Engineer: The target is omega-amidase YafV from Saprospiraceae, possibly just one domain of it: MNDIKVRLLQYPIFWEDPEANRSFMEDTLSEITDQCHLYVLPEMWTTGFSMNPDKLAEDMNGPTIKWMIWMADQKNAAICGSLIIRSEEGFYNRFVFVEPNGQLHYYDKRHCFSLAKEDQYFKSGTVRLLINYMGWRICPLICYDLRFPVWSRNQDEYDVLLYSSQFPEKRRNAWNILLPARAIENVCYVIGVNGIGTDGNGIVYSGDSGAWDYEGSSIGNLESNIGSLEISLNKEKLLGFRRAYPFLKDRDKFNIS

The starting design is an 84-residue minibinder: MKEELKKKLEEVYKRLEEALKKEGPKALKLHNNIVVLGAFFIKAKSKDSKEWAIQEIEVQFKKLGKPFFKYFEEIAKLMRKYLD

Modelled complex:
């Protein structure tokens, strides 16, 4: 039986200042002394939700990736969150997951948020990611992806659906409803980590980072608190529930174009 | 210089915490937010980030209500000495 301890990180972000954000998070993590297996940061955690990739993008050998690899080793835990990344094809809102041994996985946000003109500055990803970590099957998604259940649909029998987000307070109702709904319909745990405070564009984020079990019940929620929350997921309870209620067996087959 | 500010802020945070004990757990959560935003201010290198921290602390005090706003004024006065 492998429980996984996950720590959700809901802290303010220095607007468009990666060095300050890395320094602040380094100090914050150094003060967390209890051991966990995975730290989860929000969307674009080094910049805030910025539409300025020409100025801010890093490559996959840049200082933030190097910092995440080093931090994962130092904490003996995985660390993840999304960044503004430059690649040969253009700019991506890229979720990065780094294991303690330096192994790295990434997922490019599928649904760029057109109301903020994200689709004008960033390319959409085309491939879903499945991470196998400590015997857990984790499917990471980003923020606006939450509104598109077809993309999240559990065809892979993943155990955890994980969202790194900058989800505005104005749309808080959707955040609080859709996350447990995704857990129920996909028969999985859901983790959502959100921003908190006011960004450089004046957009307010109310937090509400949390986790929900496969029946949609809250495991914990940070609400409007600035800080972190440790939650524990139980693999055997999930598998037992799936055996008792094999709802995924009846799912539709479909193709996404 | 930053150690002096940190010590003065901690004195205000303690008085604020004592004043909030009878207000319940939501008020104490807002107190924690104020303390973390203070640490954010101390870490900030740019004037814009420092001013942002003061503005976000004010937001917490607006949620706490009028009787506690004197503590915001005290914190802001201390912080504004260090904007540059």
């Amino acid at each position: 039986m492998n429980d996984i301890k996950v720590r959700l990180l809901q802290y303010p972000i220095f607007w468009e200042d990666p060095e300050a954000n890395r320094s602040f998070m380094e100090d914050t993590l150094s003060e967390i002394t209890d051991q966990c297996h995975l730290y989860v940061l929000p969307e674009m955690w080094t910049t805030g939700f910025s539409m300025n990739p020409d100025k801010l993008a890093e490559d996959m050998n840049g200082p933030t990736i190097k910092w995440m690899i080093w931090m994962a080793d130092q904490k003996n835990a995985a660390i993840c969150g999304s960044l503004i990344i430059r690649s040969e094809e253009g700019f991506y809102n890229r979720f990065v997951f780094v294991e303690p041994n330096g192994q790295l996985h990434y997922y490019d946000k599928r649904h760029c948020f057109s109301l903020a003109k994200e689709d004008q500055y960033f390319k959409s990803g085309t491939v879903r990611l499945l991470i196998n970590y400590m015997g857990w099957r984790i499917c990471p998604l980003i923020c606006y992806d939450l509104r598109f259940p077809v993309w999240s649909r559990n065809q892979d029998e993943y155990d955890v659906l994980l969202y790194s987000s900058q989800f505005p307070e104005k749309r808080r109702n959707a955040w609080n409803i859709l996350l447990p709904a995704r857990a129920i319909e996909n028969v999985c745990y859901v983790i959502g980590v959100n921003g908190i405070g006011t960004d450089g564009n004046g957009i307010v984020y109310s937090g509400d980072s949390g986790a929900w079990d496969y029946e949609g019940s809250s495991i914990g929620n940070l609400e409007s608190n600035i800080g972190s929350l440790e939650i524990s997921l139980n693999k055997e309870k999930l598998l037992g529930f799936r055996r008792a209620y094999p709802f995924l067996k009846d799912r539709d087959k479909f193709n996404i174009s | 210089m930053k150690e002096e500010l940190k010590k003065k802020l901690e004195e205000v945070y303690k008085r604020l915490e004592e004043a909030l004990k009878k207000e319940g757990p939501k008020a104490l959560k807002l107190h924690n937010n104020i303390v973390v935003l203070g640490a954010f201010f101390i870490k900030a290198k740019s004037k814009d980030s420092k001013e942002w921290a003061i503005q976000e602390i004010e937001v917490q005090f607006k949620k706490l209500g009028k009787p506690f706003f004197k503590y915001f004024e005290e914190i802001a006065k201390l912080m504004r000495k260090y904007l540059d």

Where does it sit?

Analyst: Its helix 2 lies across a hydrophobic patch formed by target Y11, P12, I13, F14, F24 and I226, bordered by acidic D17, E19, D27 and E31. Binder helix 3 reaches the target loop at G197 and T198. All structures and binding outcomes here are computed predictions, with nothing measured experimentally.

Engineer: What does editing the binder with N33Q/A44V do?

Analyst: Predicted binding is far weaker. Binder N33 in helix 2 hydrogen-bonds to the backbone of target S224 and I226, while binder loop residue A44 rests against target F14. Larger side chains may not fit, but the variant cannot be placed reliably, so the cause is uncertain.

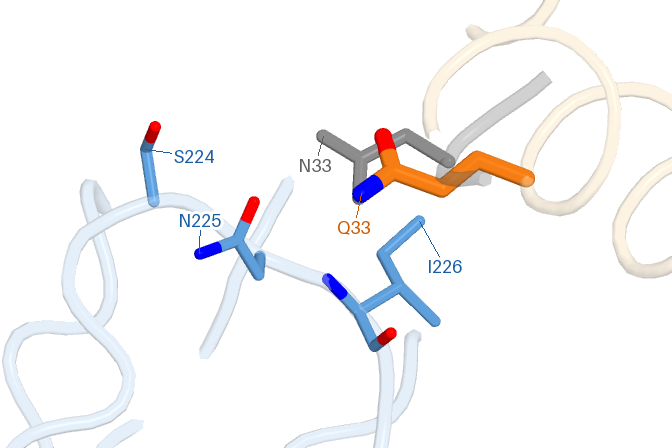
N33Q near target S224, N225 and I226, with the old side chain gray, the new one orange and target residues blue. These views use one predicted model apiece and draw its polar contacts as dashes; the description keeps to bonds found in a majority of the models.

Engineer: And A44M/E56I?

Analyst: This too is expected to be a far weaker binder. It enlarges A44 and removes the helix 3 carboxylate that hydrogen-bonds to target T198. Either edit could be responsible, and there is no dependable pose to interpret.

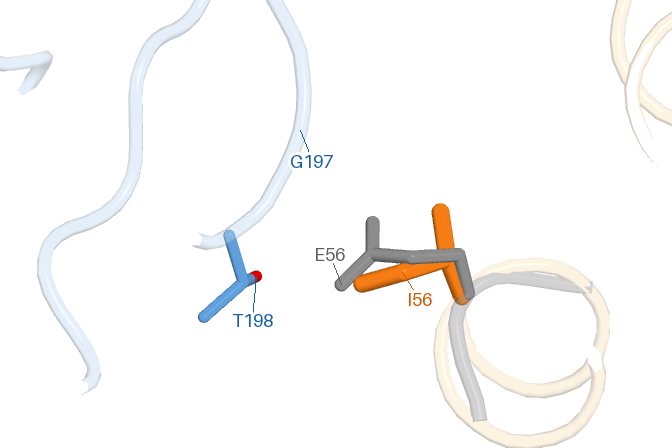
E56I laid onto the earlier design's pose, beside target G197 and T198.

Engineer: What about N32Q/A44S?

Analyst: It is predicted to bind more weakly. The longer glutamine loses N32's hydrogen bond to the backbone of target I226, and polar serine only grazes target F14. Binder N33 also slips off target N225.

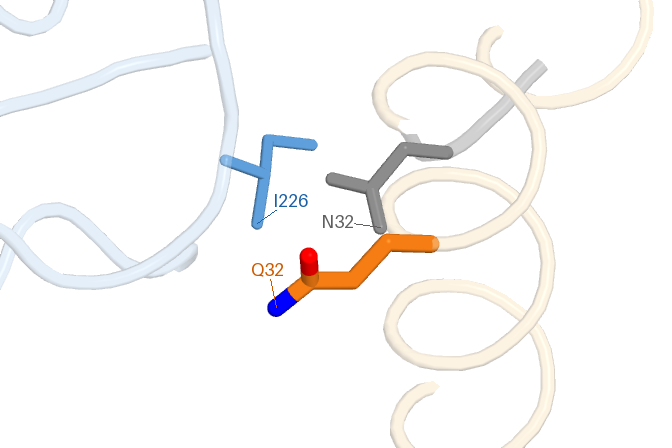
N32Q beside target I226.

Engineer: How does W52Y/E56V fare?

Analyst: Predicted binding is weaker. Tyrosine keeps tryptophan's hydrogen bond to the backbone of target T198, but leans on that residue instead of target P12. Valine cannot replace E56's hydrogen bond, and binder N33 again leaves target N225.

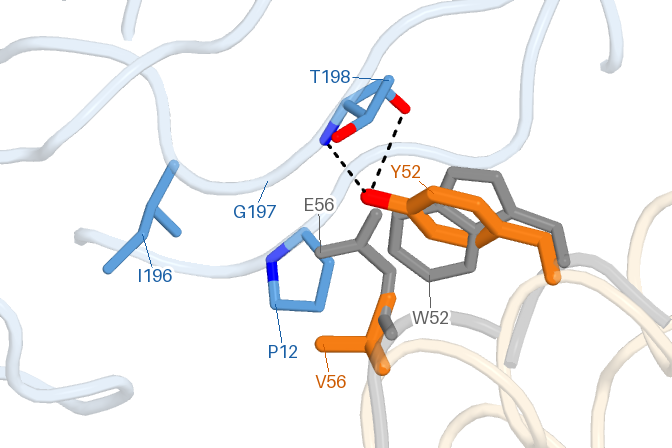
W52Y/E56V with target P12, I196, G197 and T198.

Engineer: And K43L/W52L?

Analyst: That design is expected to be a weaker binder. At position 43 in helix 2, leucine still meets target F14 and F24 but loses lysine's hydrogen bond to target S23 and salt bridge to D27. Binder L52 merely skims the surface that tryptophan engages.

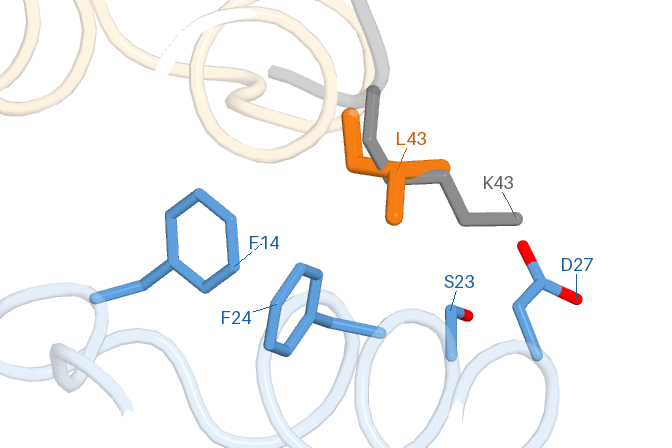
K43L with target F14, S23, F24 and D27.

Engineer: What happens with K29Q/K45R?

Analyst: Predicted binding is stronger, making this the best design so far, and both edits carry forward. In the binder loop, K45 hardly reaches target E19, whereas arginine forms salt bridges with both D17 and E19. In helix 2, Q29 gives up a salt bridge to target E223, and elsewhere binder W52 loses its hydrogen bond. This comparison cannot separate the two edits.

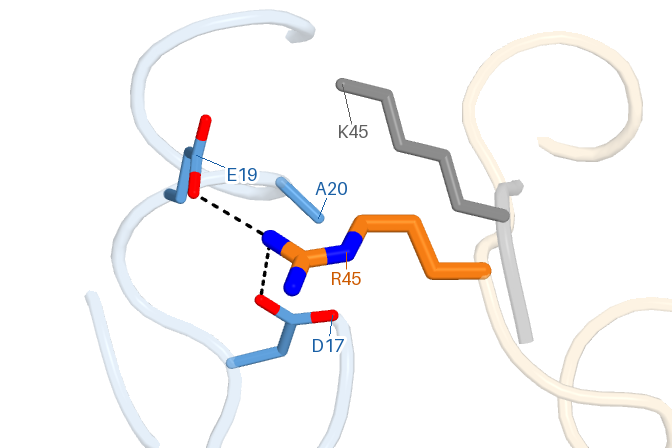
K45R with target D17, E19 and A20.

Engineer: And F40I/K43S on that design?

Analyst: It is predicted to bind more weakly. Binder F40 spans target P12, I13, F14 and F24, and isoleucine misses I13. Serine at 43 loses the bonds to target S23 and D27. Both replacements probably cover too little of the patch.

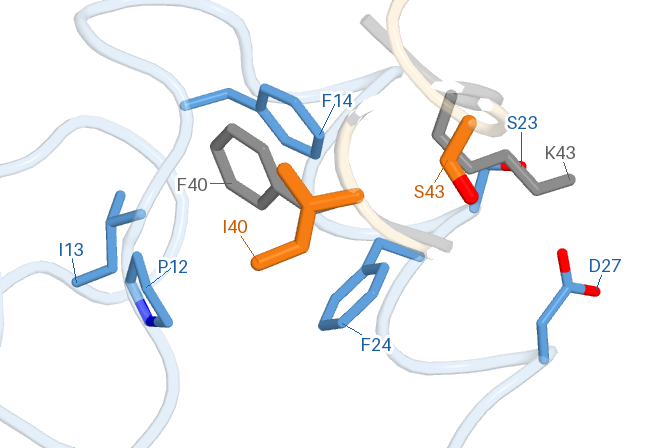
F40I/K43S with target P12, I13, F14, S23, F24 and D27.

Engineer: What about K63N?

Analyst: Predicted binding is about the same, so the edit is not kept. Binder K63 in helix 3 only brushes target S224, and asparagine makes no lasting contact, so little seems at stake.

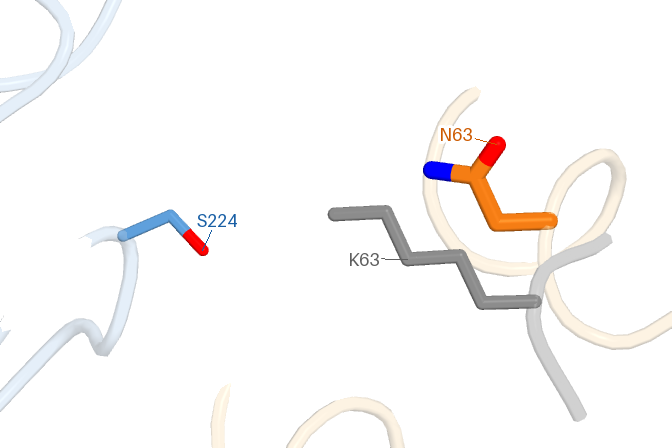
K63N beside target S224.

Engineer: And R45T?

Analyst: Predicted binding is essentially unchanged, and R45 stays. Threonine loses the salt bridges to target D17 and E19, while binder N33, W52 and E56 gain hydrogen bonds. Either those compensate or the bridges contribute little.

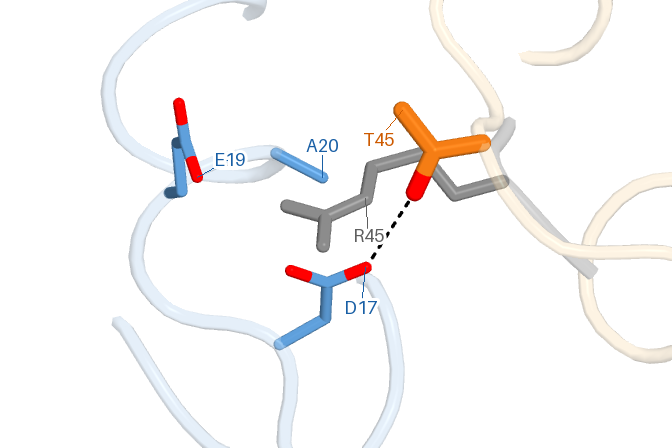
R45T with target D17, E19 and A20.

Engineer: How does Q29Y/L37V do?

Analyst: It is expected to be a weaker binder. Tyrosine makes fuller contact with target N225 than glutamine, but valine scarcely reaches target I226, which leucine rests against. The lost hydrophobic packing may outweigh the gain, though neither edit is isolated.

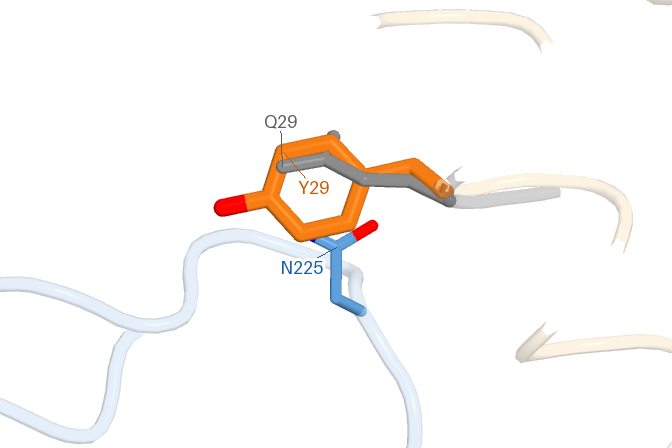
Q29Y beside target N225.

Engineer: What about K43R/R45K?

Analyst: Predicted binding is far weaker. Binder R43 keeps the bonds to target S23 and D27 but leaves target F14, and binder K45 loses both salt bridges. The whole binder shifts, picking up hydrogen bonds elsewhere. Since the charges are preserved, side-chain shape probably matters.

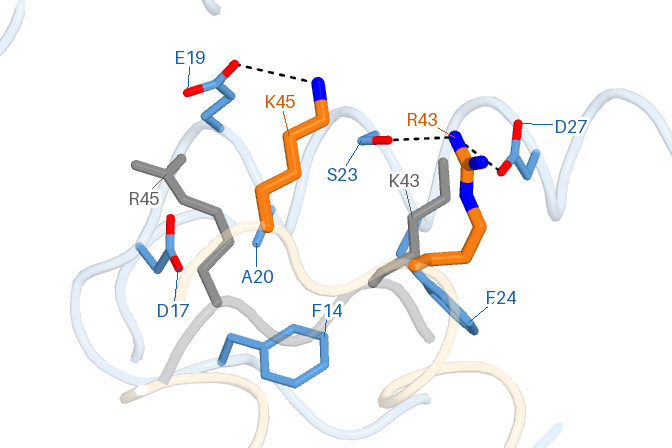
K43R/R45K with target F14, D17, E19, S23, F24 and D27.

Engineer: And V36Y/F40R?

Analyst: This design is predicted to bind more weakly. Tyrosine adds target P12 and F24 to valine's contacts with Y11 and I226. Arginine hydrogen-bonds to the backbone of target P12 but abandons I13 and F24, and binder K43 loses target F14 and S23. A charge on this hydrophobic patch may be costly, or tyrosine may crowd it.

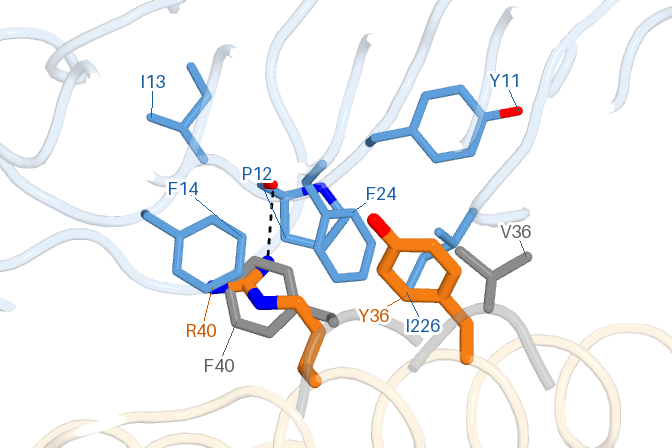
V36Y/F40R with target Y11, P12, I13, F14, F24 and I226.

Engineer: What does R45E do?

Analyst: It is predicted to bind about as tightly, and is not kept. Glutamate has no stable contact with the target, while binder W52 and E56 regain hydrogen bonds to target T198. Tolerating a reversed charge suggests that R45's salt bridges are dispensable, and that K29Q may have contributed to the earlier gain.

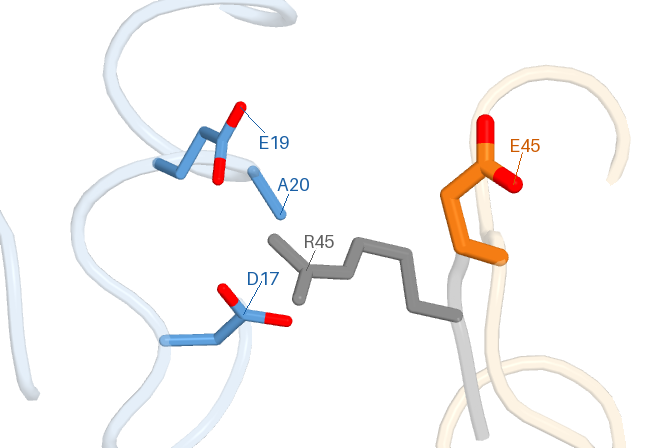
R45E with target D17, E19 and A20.

Engineer: And F40S/R45Q?

Analyst: It is expected to be a far weaker binder. Small, polar serine retains only target F14 from phenylalanine's hydrophobic contacts. Glutamine touches target D17 without a salt bridge. Because position 45 tolerates threonine and glutamate, losing F40 is the likelier cause.

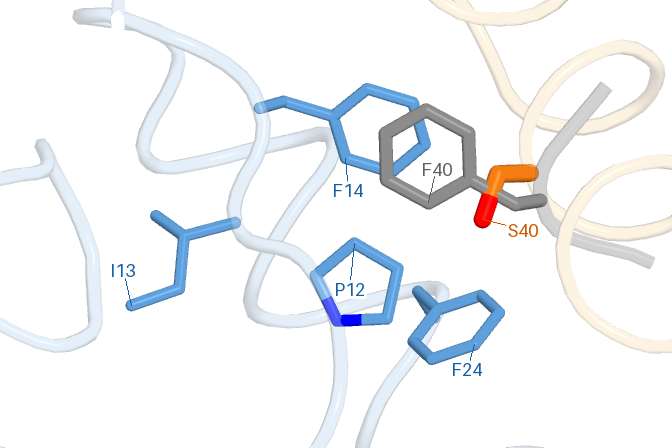
F40S with target P12, I13, F14 and F24.

Engineer: What about K43H?

Analyst: It is predicted to bind more tightly and becomes the best design so far. Histidine keeps lysine's contacts with target F14, S23, F24 and D27, hydrogen-bonding to S23 and D27 without the salt bridge. Binder R45 also settles against target A20. A ring with polar nitrogens plausibly suits this boundary between aromatic and polar surface.

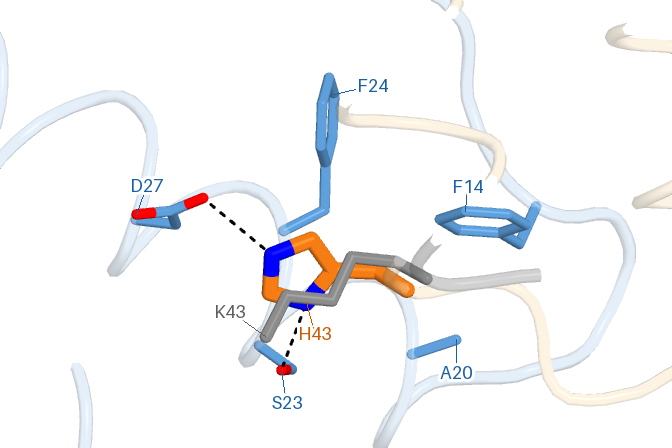
K43H with target F14, A20, S23, F24 and D27.

Engineer: And A39K/F61V on top of that?

Analyst: Predicted binding is stronger, and both edits are kept. In helix 2, A39 only grazes target F24, whereas lysine stretches along F24 and D27 to form a salt bridge with target E31. Binder V36 also gains contact with target F24. Position 61 in helix 3 makes no consistent target contact before or after, so A39K is the more obvious explanation, though F61V could act through the binder's fold.

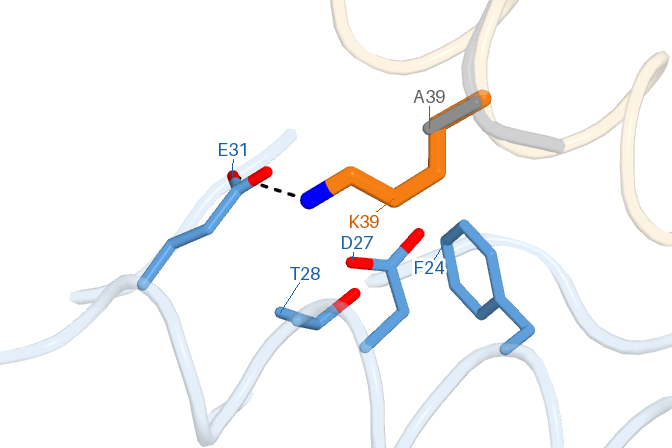
A39K with target F24, D27, T28 and E31.

Engineer: Which design is best overall?

Analyst: The one carrying K29Q/A39K/K43H/K45R/F61V, which has a confidently modelled interface and is predicted to bind far more tightly than the start: MKEELKKKLEEVYKRLEEALKKEGPKALQLHNNIVVLGKFFIHARSKDSKEWAIQEIEVQVKKLGKPFFKYFEEIAKLMRKYLD

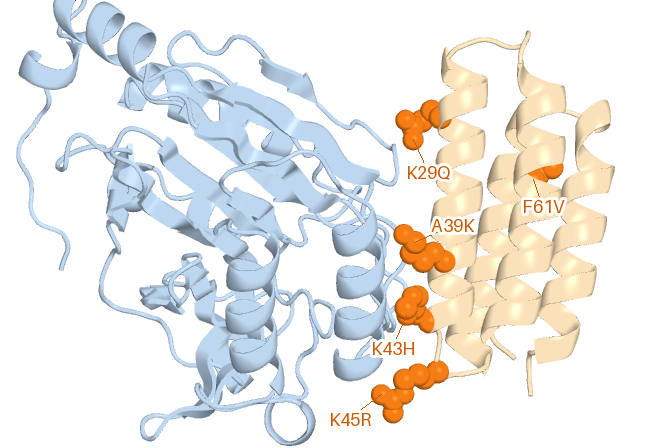
The whole final complex, with the target pale blue, the binder pale orange and side chains that differ from the start as orange spheres.

Engineer: So what does this target want from a binder?

Analyst: The predictions favor a hydrophobic center on binder helix 2: aromatic F40 across target P12, I13, F14 and F24, with binder V36 and L37 against target I226. Beside it, binder N32 and N33 use their short amides to hydrogen-bond to the target backbone, while binder W52 covers target P12.

At the rim, they favor histidine at binder position 43, combining ring packing with hydrogen bonds to target S23 and D27. That is the only gain isolated to a single edit. Lysine at 39, reaching target E31, probably helps too, whereas binder positions 45 and 63 tolerate the single edits tried.

The predictions disfavor designs that shrink or charge F40, shorten L37, lengthen N32 or N33, enlarge A44, replace W52 or E56, or put leucine, serine or arginine at 43. Each of those cautions comes from paired edits, so the blame on any one position remains an inference.